# Fitting a minibinder to a dienelactone hydrolase family protein

How does a small protein cover a surface that is both greasy and polar? This site posed that problem: a strand offered backbone groups for hydrogen bonding, while hydrophobic side chains lay along it and on the nearby helices. The target was a dienelactone hydrolase family protein from Flavobacterium.

Target sequence: MKNSALLLFATLLFSNGINAQLKAVKYKDGSQALNGLFVKSLKKSTQNPGILLIPAWLGIDKASKDIAENLSKLGYNVFIADIYGEGNYPANTAEAGKQSGYYKSNYEIYQKRINAALQELIKSGANADNIVAIGYC

Starting minibinder, 65 residues: MIKLEPFKLSKKNPVFFAFFKDFVEKVKDEEKLKKVVELLLEFNGKGFSEEVFEELRRKIEEILK

This is the structural model for those sequences.
Amino acid sequence: MKNSALLLFATLLFSNGINAQLKAVKYKDGSQALNGLFVKSLKKSTQNPGILLIPAWLGIDKASKDIAENLSKLGYNVFIADIYGEGNYPANTAEAGKQSGYYKSNYEIYQKRINAALQELIKSGANADNIVAIGYC
Amino acid sequence: MIKLEPFKLSKKNPVFFAFFKDFVEKVKDEEKLKKVVELLLEFNGKGFSEEVFEELRRKIEEILK
Repeated sequence: MKNSALLLFATLLFSNGINAQLKAVKYKDGSQALNGLFVKSLKKSTQNPGILLIPAWLGIDKASKDIAENLSKLGYNVFIADIYGEGNYPANTAEAGKQSGYYKSNYEIYQKRINAALQELIKSGANADNIVAIGYC
Repeated sequence: MIKLEPFKLSKKNPVFFAFFKDFVEKVKDEEKLKKVVELLLEFNGKGFSEEVFEELRRKIEEILK
């Protein structure tokens, strides 16, 4: 049964490797450690447009990574925000509901978290005057 | 059900925060994704009035049809 588990692991690594032009970015909001993802635009531009992606309630996932890669192909620098941070990642949908509810009830904290990610996007090369944020669920 | 909110991070960095139901499924079409992002960037800096948001929402909904 070890061979079956090894094969499954190899398949997951290959899929992640194909999708991973994303660079891990460690940053902070106050004392909260955050783990974002950045992908540089695949097209040269003097305008250096940027997209700040706000993940759905389960956090950074395959969908957010796929969207970021597609946006990079389209000429955008992309940063995927970490809203929750180290020690706060939900393990299931019940925890995700509690975490998302916390930020919906504490909008100022949510805005501050998003602003930390925006500053990282700008530091990574996006033009501060050419940025939009996209959230989804 | 497209929700648009101005996200004011600073006086010098106004950004639009766009919240779309079904966004992930609809932007699997790369041309739709491109048009939505280009439209959002075009509207960046036009202000935060109800009229601007209604026009932007209508145009995004047409793209995502």

All structures and binding outcomes here were computed, and none was measured.

At the start, the binder's second strand paired with the target's Ala133 and Gly135. Its first two helices covered the region around target Ile67, Leu74 and Val132, and a loop reached target Tyr107 through Leu118. Each step was compared with the best design so far, which we'll call the reference. Substitutions always belong to the binder, and the residues they touch to the target.

## F16W + V37Q

The binder's Phe16 shared backbone hydrogen bonding with the target's Ala133, and Val37 rested against Ile51 and Tyr76. This step was computed to be strongly unfavorable. No reliable bound arrangement emerged, so we can only suspect that polar glutamine suited that greasy patch poorly, or that tryptophan was too bulky.

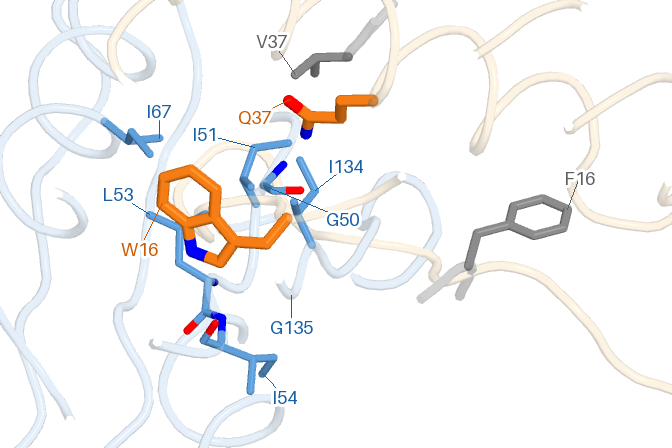
F16W + V37Q on the earlier pose near target Ile51, Ile54 and Ile134, with old side chains gray, new ones orange and target residues blue. Dashes in these pictures mark polar contacts in a single prediction; the text counts only contacts that most of the models share.

## V15T + L40K

Val15, in the binder's loop, touched Ile131, while Leu40, in its second helix, covered Val132 and Ile134. By the model, the variant was far less likely to bind. It found no dependable placement, plausibly because a hydroxyl and a charge are costly to bury against hydrophobic side chains.

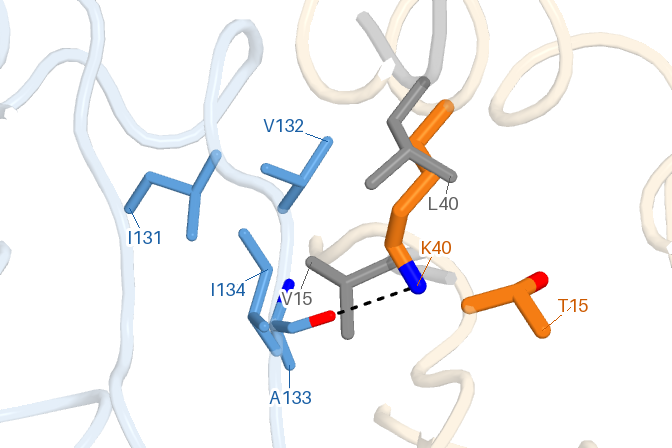
V15T + L40K beside target Ile131 through Ile134.

## F7A + F23L

Phe7 in the loop lay against Gln111 and Ile114, and Phe23 in the first helix met Ile67, Ile134 and Tyr136. The pair was computed to be unfavorable. Ala7 made no lasting contact, and Leu23 let go of Ile134. Smaller side chains probably buried less surface.

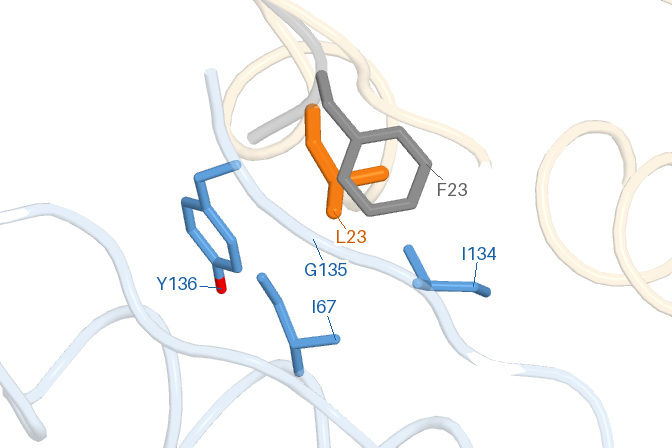
F23L near target Ile67, Ile134 and Tyr136.

## S10L + N44R

Ser10 in the loop had no regular partner. Asn44, in the second helix, hydrogen-bonded to Ile131's backbone and touched Val132. The model made this design more likely to bind, and it became the reference.

Leu10 now met Leu118. Arg44 kept asparagine's partners, added a hydrogen bond to Asp129's backbone and leaned on Asn130. Either the hydrophobic contact or the longer donor could explain the gain.

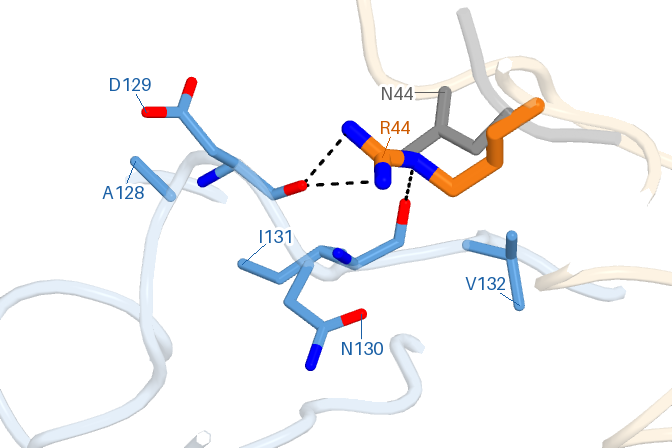
N44R beside target Asp129 through Val132.

## L10V + A18Y + R44Y

Leu10 touched Leu118, Ala18 in the strand paired with Gly135, and Arg44 bonded to the backbone of Asp129 and Ile131. Binding became far less likely, by the model. Val10 kept its partner, but Tyr44 lost Ile131, Tyr18 only grazed the strand, and Phe16 came unpaired from Ala133. A large ring at position 18 may have pried the strands apart.

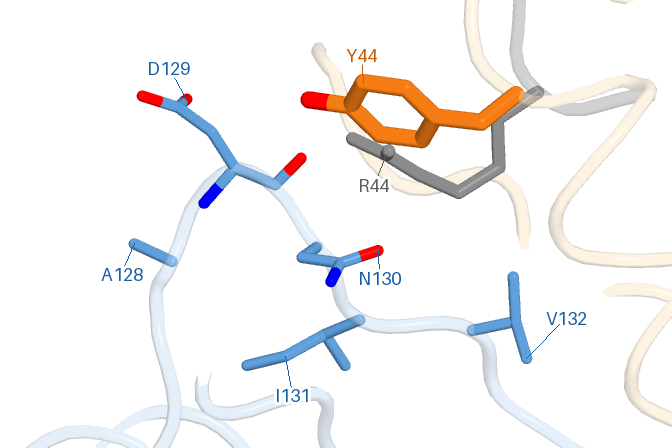
R44Y near target Asp129 and Ile131.

## K3E + F17P + F19K + V37A

Lys3, in the first strand, had no steady partner. Phe17 touched Ile54, Tyr110 and Gly135; Phe19 touched Cys137; and Val37 met Ile51, Leu71 and Tyr76. The computed effect was strongly unfavorable, with no trustworthy complex. Proline lacks the amide hydrogen used in strand pairing, but lost hydrophobic bulk was an equally plausible cause.

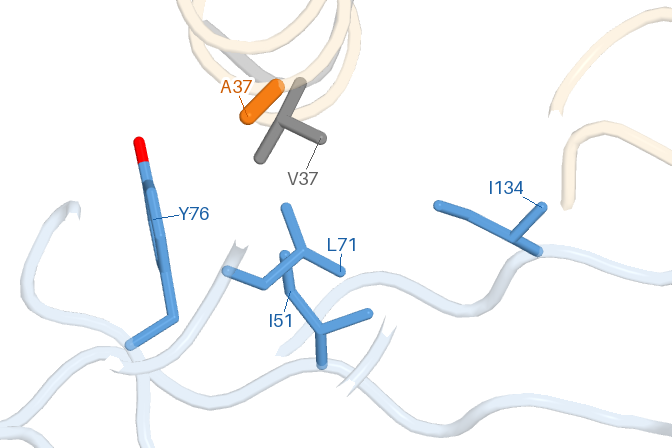
V37A near target Ile51, Leu71 and Tyr76.

## E5F + A18Q + F19L + V27Y

Glu5 in the loop hydrogen-bonded to Tyr107, Ala18 paired with Gly135, Phe19 met Cys137, and Val27 in the first helix touched Ile67. This variant was much less likely to bind, by the model.

The binder shifted, leaving Phe5 and Tyr27 without partners. Gln18 met Cys137 and Leu19 paired with Gly135, but Phe16 lost its backbone bonds. The strand had apparently slipped out of register.

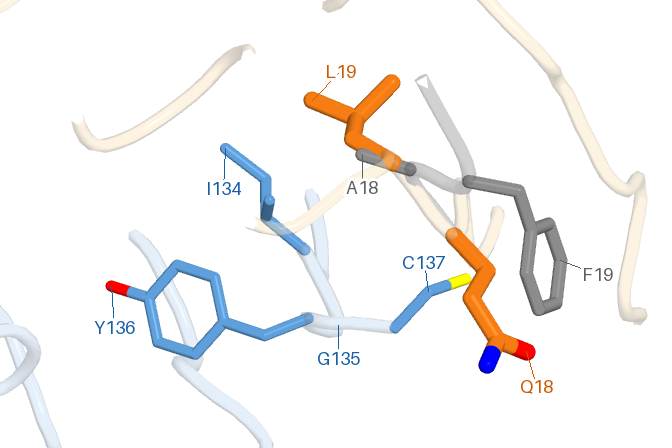
A18Q + F19L along target Ile134 through Cys137.

## L9T + V27I + E30S

Leu9 in the loop rested on Asn115, Val27 met Ile67, and Glu30 in the second helix skimmed Lys73 and Leu74. The step was computed to be unfavorable. Ile27 kept its contact and Ser30 remained marginal, while Thr9 disengaged, suggesting that the loop had lost useful packing.

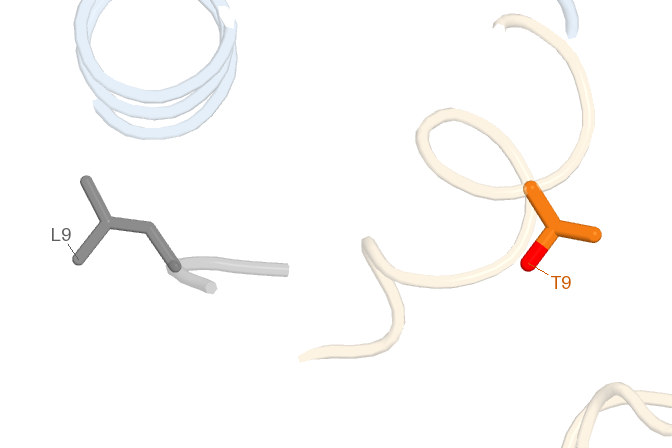
L9T with the old binder laid onto the new pose and no target residue near enough to draw.

## F7S + F17T + E30W

Phe7 covered Tyr107, Gln111 and Ile114; Phe17 met Ile54, Tyr110 and Gly135; and Glu30 grazed Lys73 and Leu74. The model found binding less likely. In a shifted pose, Ser7 lost contact, Thr17 met Ala133, and Trp30 reached Ile67 and Asn70. Tryptophan's new contacts presumably could not repay the loss of both phenylalanines.

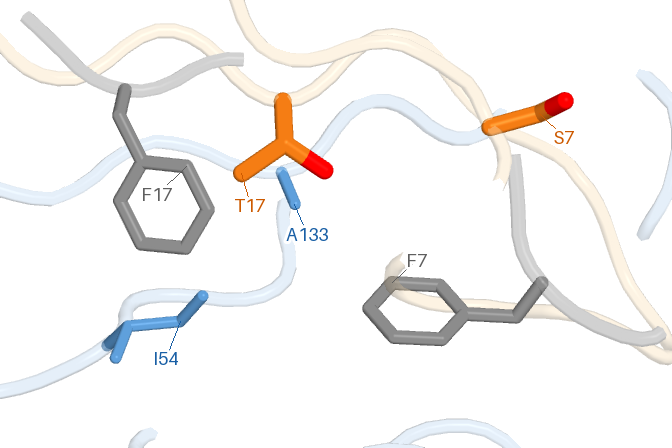
F7S + F17T with target Ile54 and Ala133, the old binder laid onto the new pose.

## V15I + L40Y + R44L

Val15 touched Ala133, Leu40 covered Val132 and Ile134, and Arg44 bonded to Asp129 and Ile131. Together these substitutions were computed to be highly unfavorable. The binder could not be placed reliably. Leucine's side chain cannot donate hydrogen bonds, and tyrosine may have crowded the target strand.

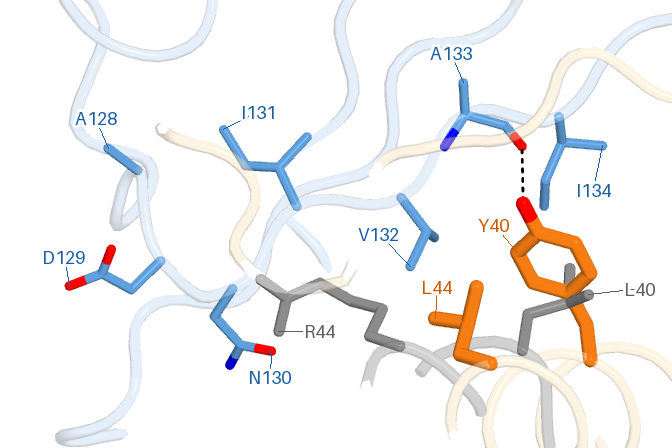
L40Y + R44L beside target Ala128 through Ile134.

## N13L + F23M + R44N

Asn13 in the loop bonded to Ile131's backbone, Phe23 leaned on Tyr136, and Arg44 spanned Asp129 to Val132. By the model, this design was far less likely to bind. Leu13 traded its hydrogen bond for contact with Leu118, Met23 disengaged, and Asn44 kept only Ile131. Polar and aromatic losses may have added up.

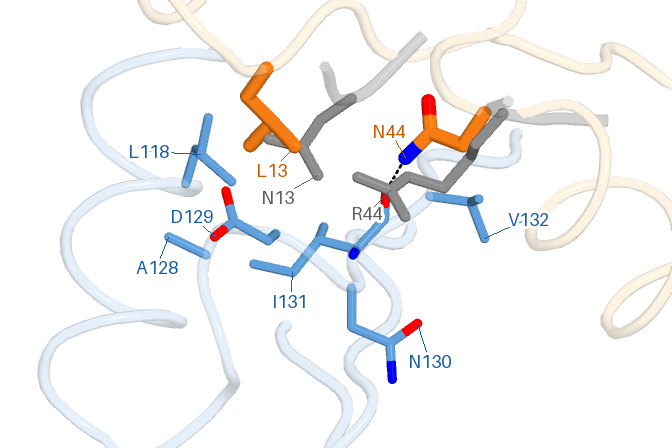
N13L + R44N near target Leu118, Asp129 and Ile131.

## A18S + G47P

Ala18 paired with Gly135, whereas Gly47, in a later loop, had no regular partner. The computed effect was about neutral, so the reference stayed. The pose shifted, Ser18 brushed Ile134 and Gly135, and Pro47 remained unengaged. Phe16 lost backbone bonds while Phe23 gained Ile134; the contacts don't readily explain the tie.

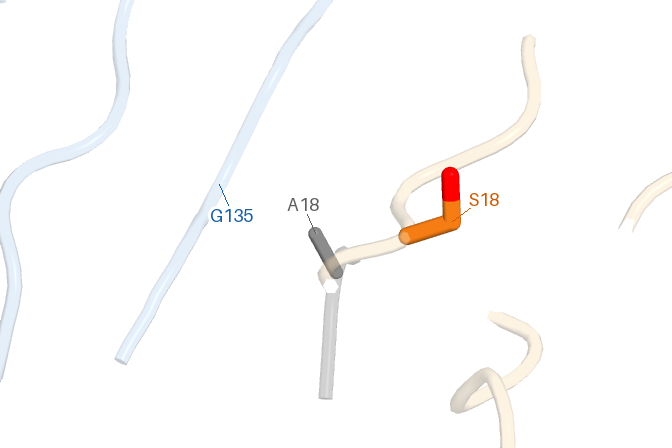
A18S beside target Gly135.

## F19V + E38W

Phe19 lay against Cys137, and Glu38 in the second helix only brushed Tyr76. The pair made binding much less likely, by the model. No credible pose remained, and those modest original contacts don't explain so large a drop.

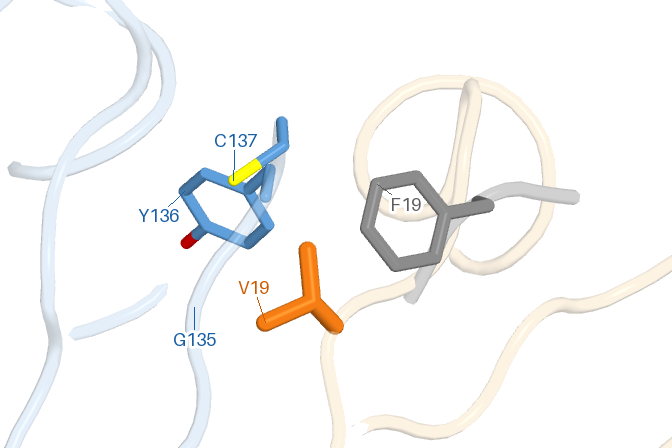
F19V on the earlier pose beside target Gly135 through Cys137.

## P6A + F7I + E30I

Pro6 in the loop had no steady partner, Phe7 covered Tyr107, Gln111 and Ile114, and Glu30 skimmed Lys73 and Leu74. This step was computed to be favorable, and all three substitutions were carried forward.

Ala6 stayed unengaged and Ile7 only grazed Tyr107 and Gln111, but Ile30 settled against Asn70 and Leu74. Replacing a marginal charge with hydrophobic packing seemed a likely benefit, although it was never tested alone.

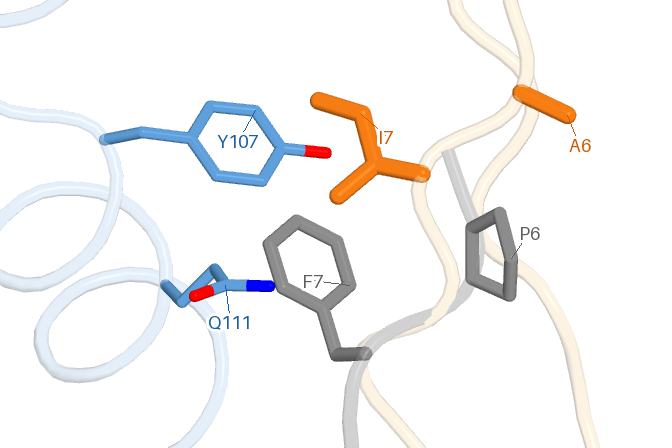
P6A + F7I near target Tyr107 and Gln111, the old binder laid onto the new pose.

## K11D + A18S + R44K + V52N

Neither Lys11 in the loop nor Val52 in the third helix engaged the target steadily. Ala18 paired with Gly135, and Arg44 bonded to Asp129's backbone and to Asn130. The variant was more likely to bind, by the model, and became the reference.

Lys44 kept the Asp129 bond and lay along Ile131 and Val132. Asp11 grazed Asn115, Ser18 grazed Gly135, and Asn52 had no partner. Lysine's greasy stem and charged tip may have suited this mixed surface, though credit belonged to the whole set.

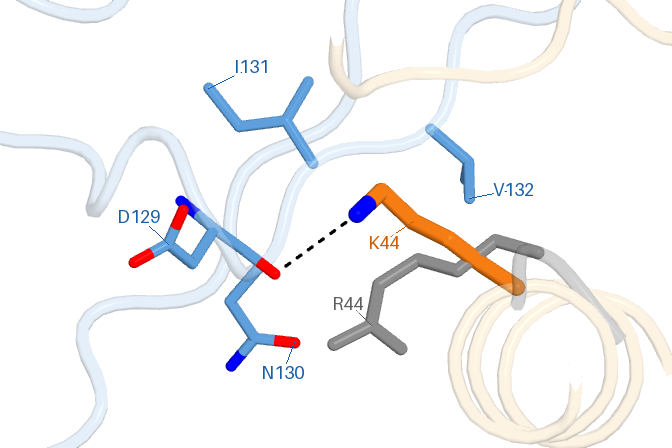
R44K beside target Asp129 through Val132.

## L9Y + F20L + I30S + L33R

Leu9 now nestled among Tyr107, Tyr110, Gln111 and Ile114, and Phe20, just past the strand, touched Cys137. Ile30 and Leu33 shared Asn70 and Leu74, with Leu33 also reaching Leu71. The computed result was unfavorable.

Tyr9 kept only Tyr110 and Ile114, although Leu20 gained contacts, including pairing with Gly135. Ser30 and Arg33 hydrogen-bonded to Asn70 but abandoned the target's leucines, probably a poor exchange.

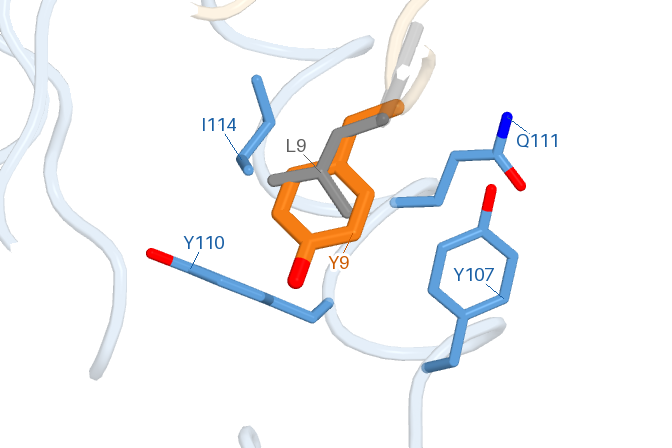
L9Y among target Tyr107, Tyr110, Gln111 and Ile114.

## L10M + P14R + V37F

In the loop, Leu10 touched Ile114 and Asn115, and Pro14 touched Leu118 and Ile131. Val37 sat against Ile51 and Tyr76. Binding was far less likely, by the model.

Met10 reached Asn115, Leu118 and Gln119, Arg14 swapped packing for a bond to Ala128's backbone, and Phe37 added Leu71 and Ile134. Meanwhile the binder's Phe23 and Val24 lost Tyr136. The larger ring may have displaced the neighboring helix despite its own extra contacts.

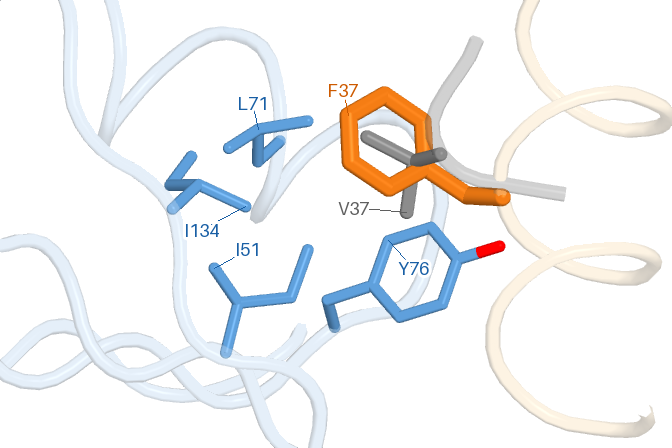
V37F among target Ile51, Leu71, Tyr76 and Ile134.

## D11E + F16S + S18A + L40A

Asp11 brushed Asn115, and Ser18 brushed Gly135. Phe16 lay across Ile54 and Ala133 through Gly135, while Leu40 covered Val132 and Ile134. This set was computed to be strongly unfavorable. Ala18 regained pairing with Gly135, but Glu11 disengaged, and Ser16 and Ala40 scarcely reached the target. Lost hydrophobic burial likely outweighed the recovered bonding.

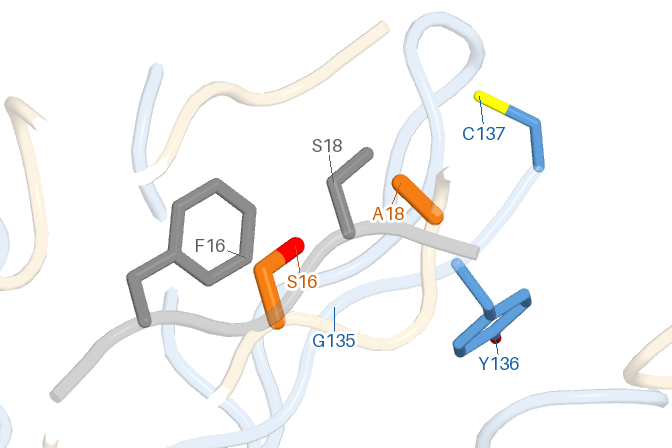
F16S + S18A near target Gly135 through Cys137, the old binder laid onto the new pose.

## P14I + V15P + G45K

Pro14 touched Leu118 and Ile131, Val15 paired with Ala133, and Gly45 in the second helix had no regular partner. The model found this variant more likely to bind, making it the reference.

Ile14 kept its partners and added Val132. Pro15 also met Val132 and preserved the pairing, which proline can do through its carbonyl. Lys45 grazed Asn130, and binder Lys12 reached Ala128. Fuller packing or a stiffer loop may have helped.

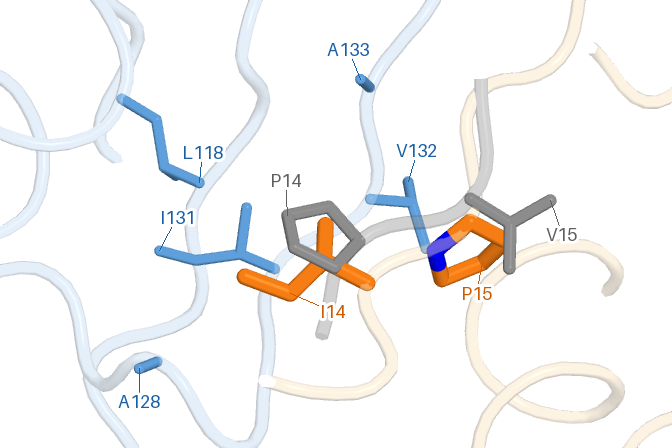
P14I + V15P near target Leu118 and Ile131 through Ala133.

## The resulting design and what the target wants

That reference was the best design overall, with a confidently predicted interface, and was far more likely to bind than the start, by the model. It carried P6A + F7I + S10L + K11D + P14I + V15P + A18S + E30I + N44K + G45K + V52N.

Final sequence: MIKLEAIKLLDKNIPFFSFFKDFVEKVKDIEKLKKVVELLLEFKKKGFSEENFEELRRKIEEILK

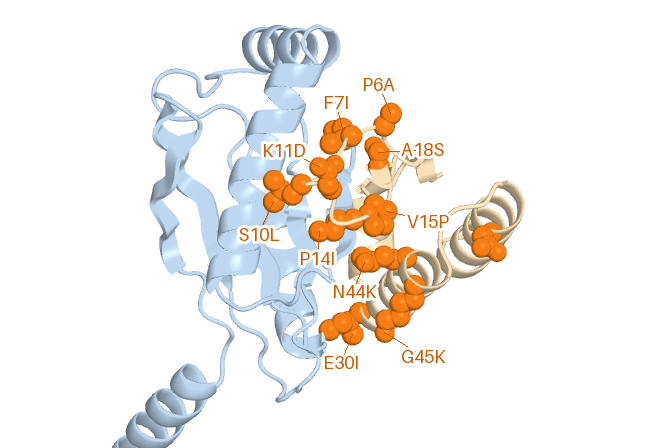
The whole final complex, with the target pale blue, the binder pale orange and side chains that differ from the start as orange spheres.

So what did the predictions favor? Substitutions always came in groups, so each preference is an inference. At the center was backbone pairing, from binder Pro15, Phe17 and Phe19 to target Ala133, Gly135 and Cys137. That went with phenylalanines at positions 16, 17 and 19, and a small alanine or serine at 18.

Around the strand, the predictions favored hydrophobic side chains of fitting size. Binder Ile7, Leu9, Leu10 and Ile14 followed the target helix from Tyr107 to Gln119, Phe23 and Val24 covered Tyr136, and Ile30 and Leu33 covered Leu74. Val37 fitted against Ile51 and Tyr76, and Leu40 against Val132 and Ile134. At binder position 44, a long, positively charged donor, arginine or lysine, suited the backbone of target Asp129.

The predictions argued against bulk at position 18, against stripping the strand of its aromatic rings, and against trading hydrophobic packing for polar contacts. Above all, they favored leaving Val37 and Leu40 alone: every step that made either larger, smaller or polar was computed to be strongly unfavorable.